# Shaping a Minibinder Against Sporulation Thiol-Disulfide Oxidoreductase A

The target is sporulation thiol-disulfide oxidoreductase A from Burkholderiales.

Target sequence: MVRSMNHSSEMTMASQTRRQLALGLGLGALWPWASALAQAPSEAALEALAPAMPRLGDVLKVPSIRLLTGQNFQYERQPLLLYWWSSTCPFCALQSPSMQALWDSQKSRGLRMLALSIDKKPEDAQAYLQKRGYTFPSAWASPAWRQQFPKPKGLPITLLMDSQHKVMLAEKGQMFAEDVEAISRLL

Starting binder: MSRRERRRERNYRREIEEEPEEVEEMLEIGEEALKHDDDYGSPQFIRRFRLLKRLFEEYERENQ

Folding the sequences together gives this model.
């Protein structure tokens, strides 16, 4: 029994069309080999996909993603804070302590946070979080995943969506501690 | 200079005063990132990075 994939008009992980190529039938079956299927877009290709910053009221839908801890990130009808960062971003280093403080103060009150690392390797993001003691939920935004949910140019990028997935805050560049703390008043 | 730019400069000075060794490390990281990562090459990033670096250099001179 074959299950059809559901497509959404929103930016979701399911928006990509997965072609079910049969593992070749008959002797010597042909299809794109693993290298072609696993080929990741270059950073130049990803930068060409970079959208404008979301505007207030835009509806965003985050595709499914696995956290660095191994769990799938679950997002329901709750406010969602997105934080694009990397371990080599100096302004991210200056903002992340405030993001951690916000996470610590708001996680028991239902805040969902997803920090999206654009590090070249997930191990770099994981090592950085461990070194700094950061515990906010984090995922590696692989090149392939970023084709489904492209990042605007710049780092850090902070987006807050309400429980209806509408953008309430869109900030490009470092937010300072008082600005990050003020996010709690929008939740 | 706009109100947001004045706030940014004040906050940079505060971060430098409070954690100068961390800011120095971040500047070294940022210099390396500019060599290798197009995402750090935006005009806004470059302007802000140069401002932070200039303010840090001023701090070093004043505290020599």
């Amino acid at each position: 029994m074959v299950r059809s994939m559901n497509h959404s008009s929103e930016m979701t992980m399911a928006s990509q069309t997965r072609r079910q190529l049969a593992l070749g039938l008959g002797l010597g079956a042909l299809w794109p080999w693993a290298s072609a299927l696993a080929q990741a877009p270059s950073e130049a290709a990803l930068e060409a996909l970079a959208p404008a910053m979301p505007r207030l009221g835009d509806v965003l839908k985050v595709p499914s993603i696995r956290l660095l801890t191994g769990q799938n990130f679950q997002y329901e009808r709750q406010p969602l804070l997105l934080y694009w960062w990397s371990s080599t971003c100096p302004f991210c280093a200056l903002q992340s302590p405030s993001m951690q403080a916000l996470w610590d103060s708001q996680k028991s009150r239902g805040l969902r946070m997803l920090a999206l690392s654009i590090d070249k390797k997930p191990e770099d993001a994981q090592a950085y979080l461990q070194k700094r003691g950061y515990t906010f939920p984090s995922a590696w935004a692989s090149p392939a995943w970023r084709q489904q949910f492209p990042k605007p140019k710049g780092l850090p990028i902070t987006l807050l969506m309400d429980s209806q997935h509408k953008v309430m805050l869109a900030e490009k560049g470092q937010m300072f501690a008082e600005d990050v703390e003020a996010i709690s008043r929008l939740l | 200079m706009s109100r947001r730019e004045r706030r940014r400069e004040r906050n940079y000075r505060r971060e430098i005063e409070e954690e100068p060794e961390e800011v120095e490390e971040m500047l070294e990281i940022g210099e390396e990132a500019l060599k290798h990562d197009d995402d750090y090459g935006s005009p806004q990033f470059i302007r802000r990075f140069r401002l932070l670096k200039r303010l840090f250099e001023e701090y070093e001179r004043e505290n020599q």

Every structure and binding outcome described here is a computational prediction, not a measurement.

## The three helices and the Y40 loop

Trial 1 makes the binder edits N11W, E22M and Y40Q. With these in place, the binder is predicted to roughly match the parent sequence. W11 extends the helix 1 contact with target F176 to L94 and Q174. M22 gives up a salt bridge to target R132, which binder E25 takes over. In the loop, Q40 loses the tyrosine's hydrogen bonds and packing around target S86, T88, C89 and L155. Gains and losses may cancel, and the edits are not kept.

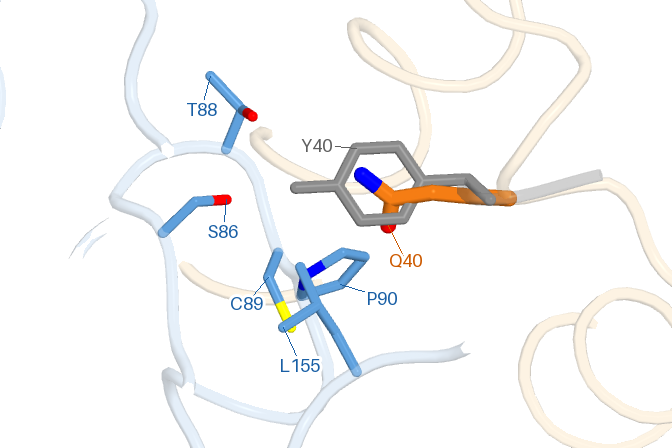
Y40Q beside target S86, T88, C89 and L155, with the old side chain gray, the new one orange and target residues blue. Dashes in these pictures mark polar contacts in a single prediction; some don't hold up in repeat predictions, and the text doesn't count them.

Trial 2 combines I29Y, G30R and Q44R, and the predicted effect on binding is strongly destabilizing. In the parent sequence, I29 rests against target T88, while G30 and Q44 only graze target P90 and K172. The variant cannot be placed reliably on the target. Larger side chains at 29 and 30 may crowd helix 2, but no single edit can be blamed.

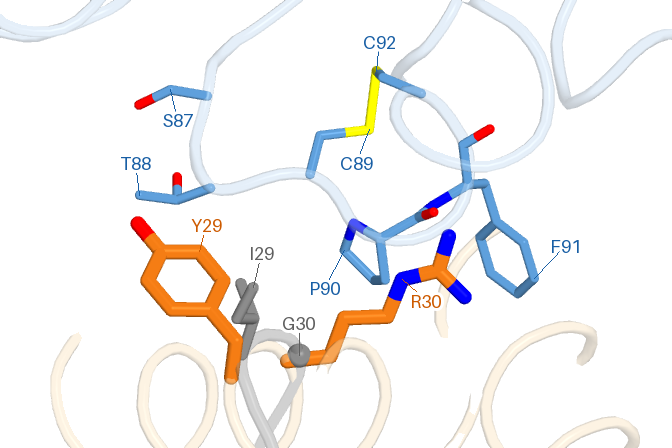
G30R and I29Y overlaid on the parent pose, near target T88, C89 and P90.

In trial 3, introducing R7N and E15P into the parent sequence produces a predicted loss in binding. The model settles on no dependable arrangement. Asparagine cannot reproduce R7's salt bridges to target E178 and D179, and proline, lacking a backbone amide hydrogen, may distort helix 1.

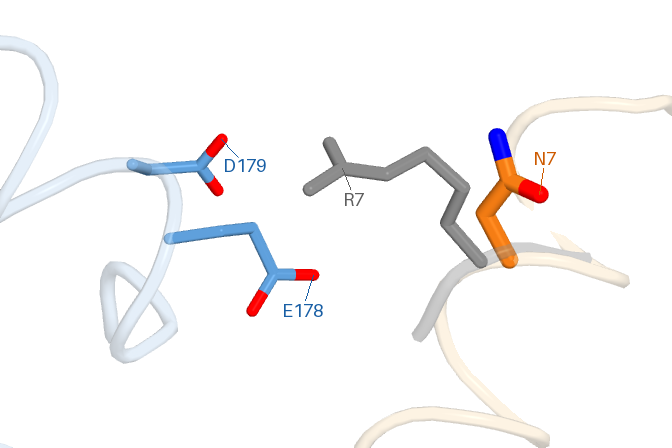
R7N overlaid on the parent pose, near target E178 and D179.

With I29L and F45P in place, the trial 4 binder is predicted to fall far below the parent sequence. Its position on the target is uncertain. Leucine changes the shape presented to target T88, but the likelier culprit is proline, which removes the ring lying against target P90 and F91 and may disrupt helix 3.

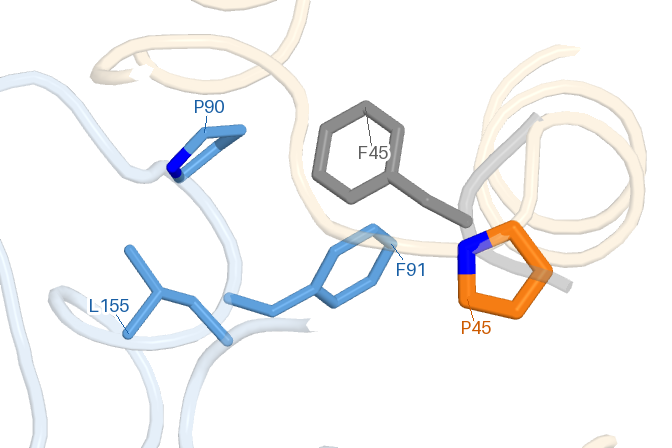
F45P near target P90, F91 and L155.

## Helix 2 and the surface around target A93

Trial 5 makes E22N and E24R in helix 2, and the prediction is stabilizing for binding. N22 replaces a salt bridge with hydrogen bonds to target R132 and the backbone of target A93. Binder E25 now pairs with R132, so that charge keeps a partner, and binder M26 and I29 gain contacts with target F91 and P90, respectively. Position 24 has no lasting target contact before or after. Both edits enter the parent sequence.

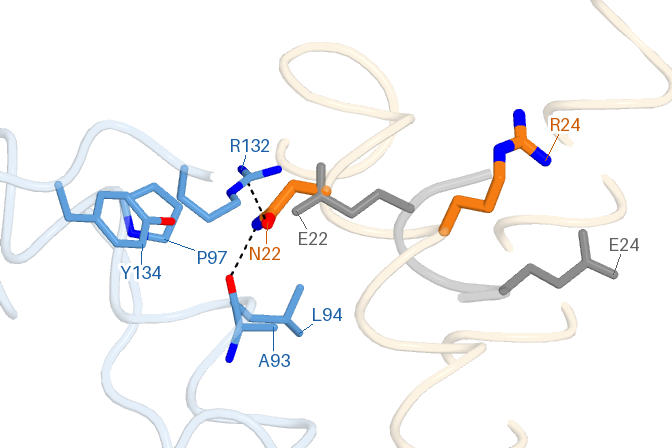
E22N and E24R, with target A93, L94, P97 and R132.

Introduced alone in trial 6, the reversal N22E produces a predicted loss in binding. Glutamate restores the salt bridge to target R132 but forfeits the hydrogen bond to the A93 backbone. Because R24 remains, this isolates a benefit of N22 in this setting, plausibly because an amide can donate to a backbone carbonyl and a carboxylate cannot.

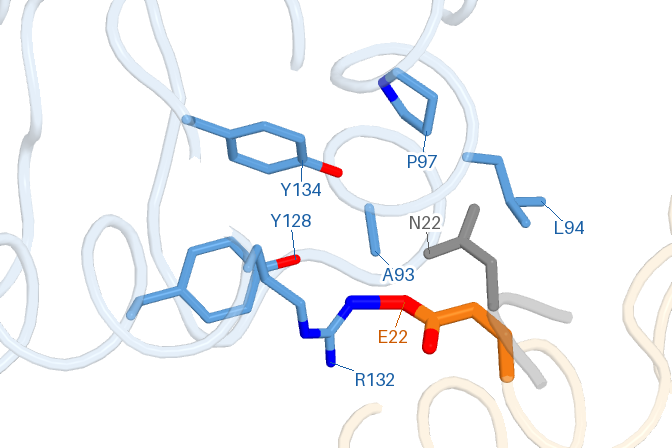
N22E near target A93 and R132.

With Y12M, M26Q and F45K, the trial 7 binder is predicted to underperform the parent sequence by a wide margin. No trustworthy complex emerges. The edits remove the Y12 ring from target F176 and put polar or charged groups where M26 and F45 meet target P90 and F91. Such nonpolar surfaces offer little to compensate for burying them.

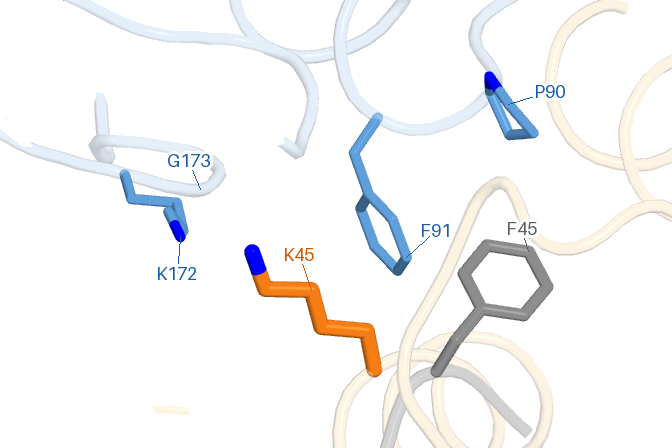
F45K overlaid on the parent pose, near target P90 and F91.

Trial 8 combines R8D, E19R and N22Y, with a roughly neutral predicted effect. D8 still lies against target F176, and R19 only brushes target L94 and P97. Y22 keeps the hydrogen bond to the target A93 backbone and leans on A93, L94 and R132, suggesting that another donor can stand in for asparagine. The parent sequence is unchanged.

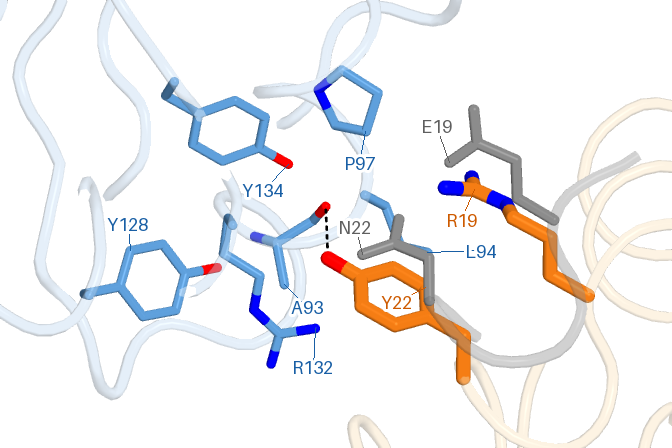
N22Y and E19R near target A93, L94, P97 and R132.

In trial 9, E25V and M26I together produce a predicted loss in binding. V25 abandons the salt bridge to target R132 and the contact with Y128. I26 still meets target P90, A93 and L94 but no longer reaches F91, and binder N22 loses both hydrogen bonds. The weakened polar network is a plausible cause, although the edits are not separated.

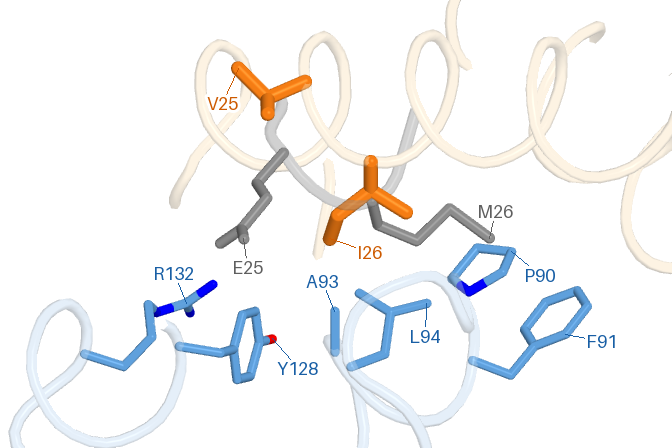
M26I and E25V, with target P90, F91, A93, Y128 and R132.

## The surfaces around target F176, P90 and R132

With R8F and L52F in place, the trial 10 binder is predicted to underperform the parent sequence. F8 contacts target F176 as arginine did, and F52 in helix 3 turns a glancing touch on target L94 into packing against F91 and L94. However, binder R14, E15 and N22 lose polar links to target E178, Q174 and A93, respectively. The added rings may unsettle the fit elsewhere.

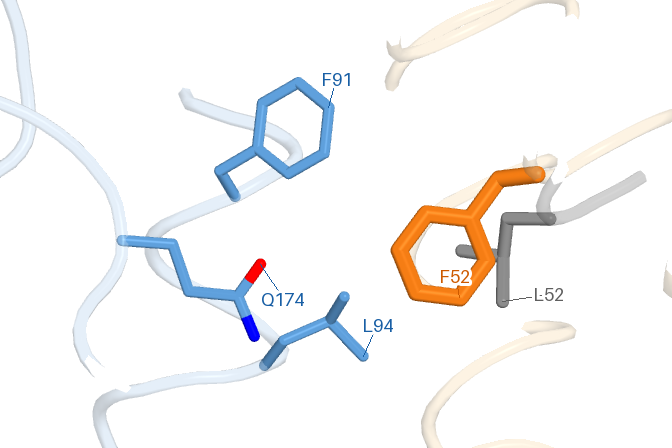
L52F near target F91, L94 and Q174.

Trial 11 makes I29A alone, which is predicted to destabilize binding. Isoleucine sits against target T88 and P90, whereas alanine scarcely reaches P90. The binder shifts, and its N22 loses the hydrogen bond to target R132. In this parent sequence, the larger side chain appears to help seat helix 2.

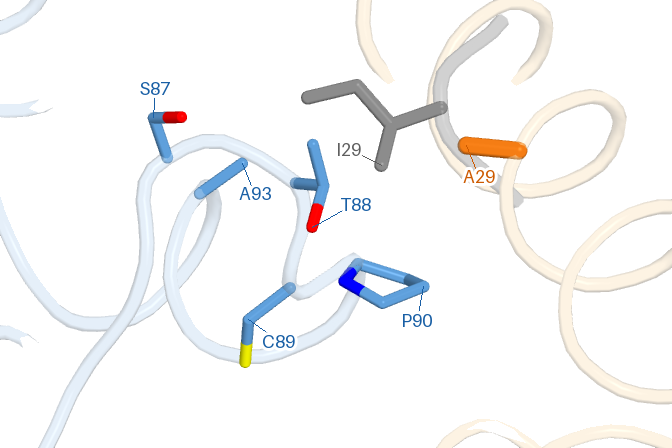
I29A near target T88 and P90.

Introduced in trial 12, R14H and E25L produce a predicted loss in binding. Histidine, shorter and mostly uncharged, drops the salt bridge to target E178. L25 lies along target R132 but cannot pair with its charge. As in trial 9, a nonpolar residue at 25 accompanies a loss, though again alongside another edit.

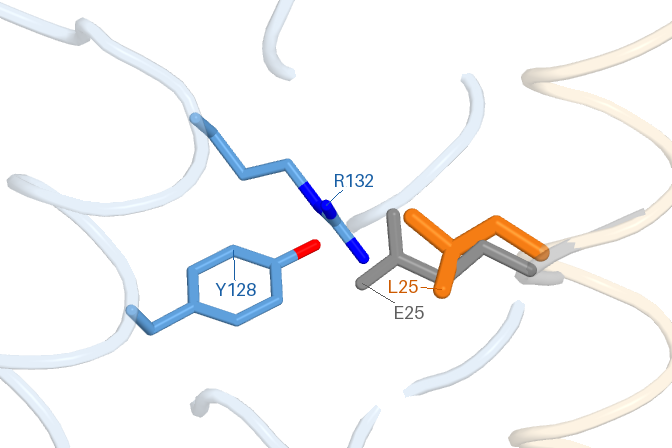
E25L near target Y128 and R132.

With E15S, the trial 13 binder is predicted to perform about as well as the parent sequence. Serine loses the hydrogen bond to target Q174, and binder R14 loses its bridge to target E178. Binder R7 replaces Y12 against target F176, while Y12 meets L94. Helix 1 seems able to trade these contacts at little cost. E15 is retained.

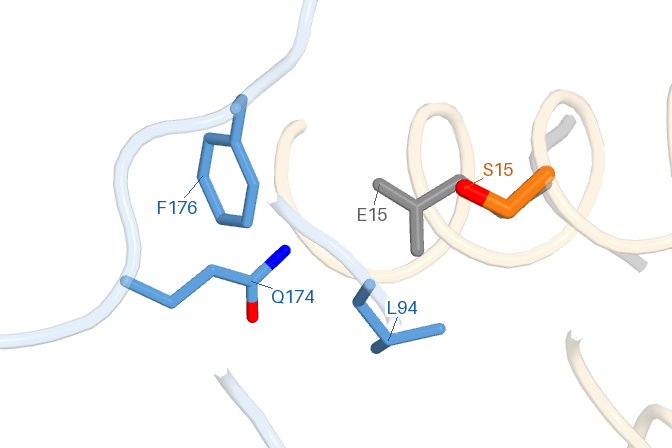
E15S near target L94, Q174 and F176.

## Helix 2 and its preceding loop

Trial 14 makes M26G, and the prediction is stabilizing for binding. Methionine covers target P90, F91, A93 and L94, whereas glycine only skims P90, A93 and L94. Elsewhere, binder E15 gains packing with target F176 as R8 loses it, binder E25 settles against target R132, and binder Y40 hydrogen-bonds to target T88. The local contacts do not explain the gain, but removing bulk may let the binder sit more comfortably. G26 joins the parent sequence.

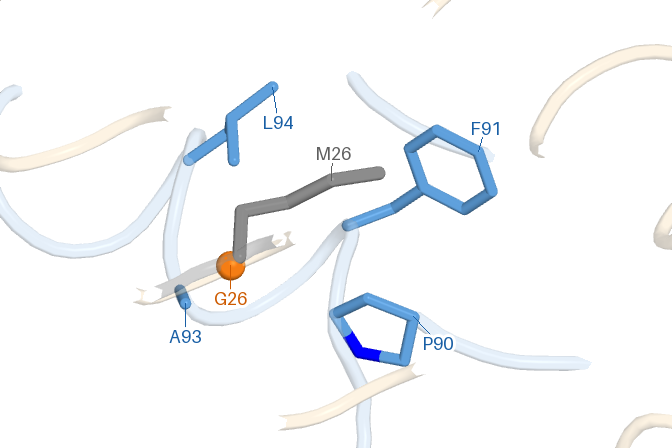
M26G near target P90, F91, A93 and L94.

Introduced together in trial 15, E19I, N22E and I29A produce a predicted gain in binding. I19 adds a light touch on target L94, and E22 exchanges the asparagine's hydrogen bonds for contact with target P97. A29 keeps contact with target P90 while releasing T88 and C89. Binder E25 gains packing against target A93 and a hydrogen bond to Y128.

N22E and I29A were each predicted to hurt when binder position 26 was methionine. With G26, helix 2 may sit differently and suit alanine at 29, although I19 could also contribute. All three edits are kept.

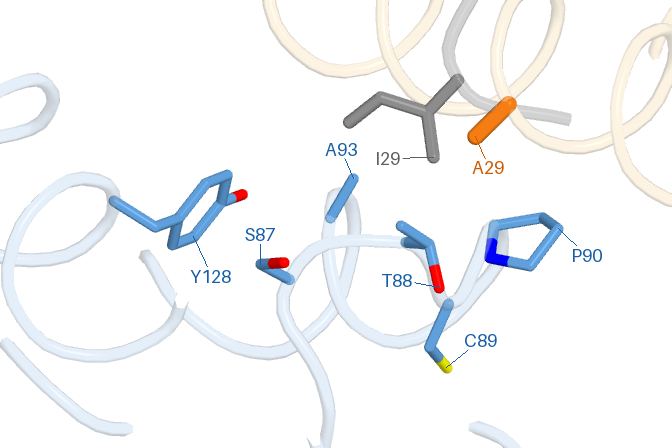
I29A near target T88, C89, P90 and A93.

## The resulting interface

The best design is that of trial 15. It differs from the start by E19I, E24R, M26G and I29A, has a confidently modelled interface, and is predicted to bind far better.

Final binder: MSRRERRRERNYRREIEEIPEEVREGLEAGEEALKHDDDYGSPQFIRRFRLLKRLFEEYERENQ

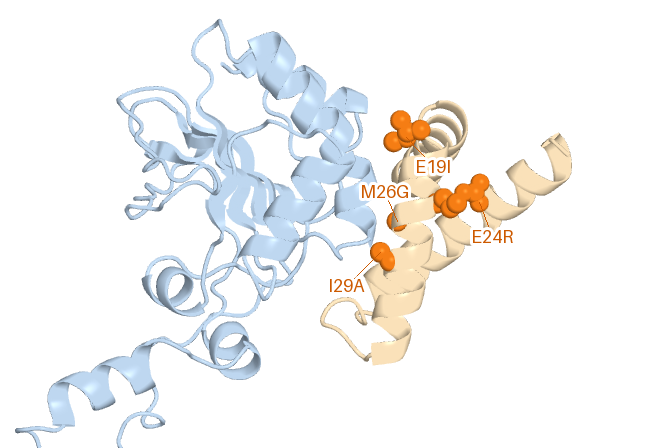
The final complex, with the target pale blue, the binder pale orange and side chains that differ from the start as orange spheres.

The predictions favor nonpolar cover for target P90, F91 and L94, supplied by binder Y12, V23, A29, Y40, F45 and L52. Target F176 accepts varied side chains from helix 1. Charged partners flank this surface: binder R7 and R14 meet target E178 and D179, while a glutamate at binder 25 pairs with target R132 and hydrogen-bonds to Y128.

Along helix 2, the predictions favor glycine at 26, with alanine at 29 and glutamate at 22 supported only alongside G26 and I19. When M26 is present, they prefer isoleucine at 29 and a hydrogen-bond donor at 22. They disfavor combinations that put proline in the contacting helices, replace F45, strip the charge from 25, or add bulk at 29 and 30.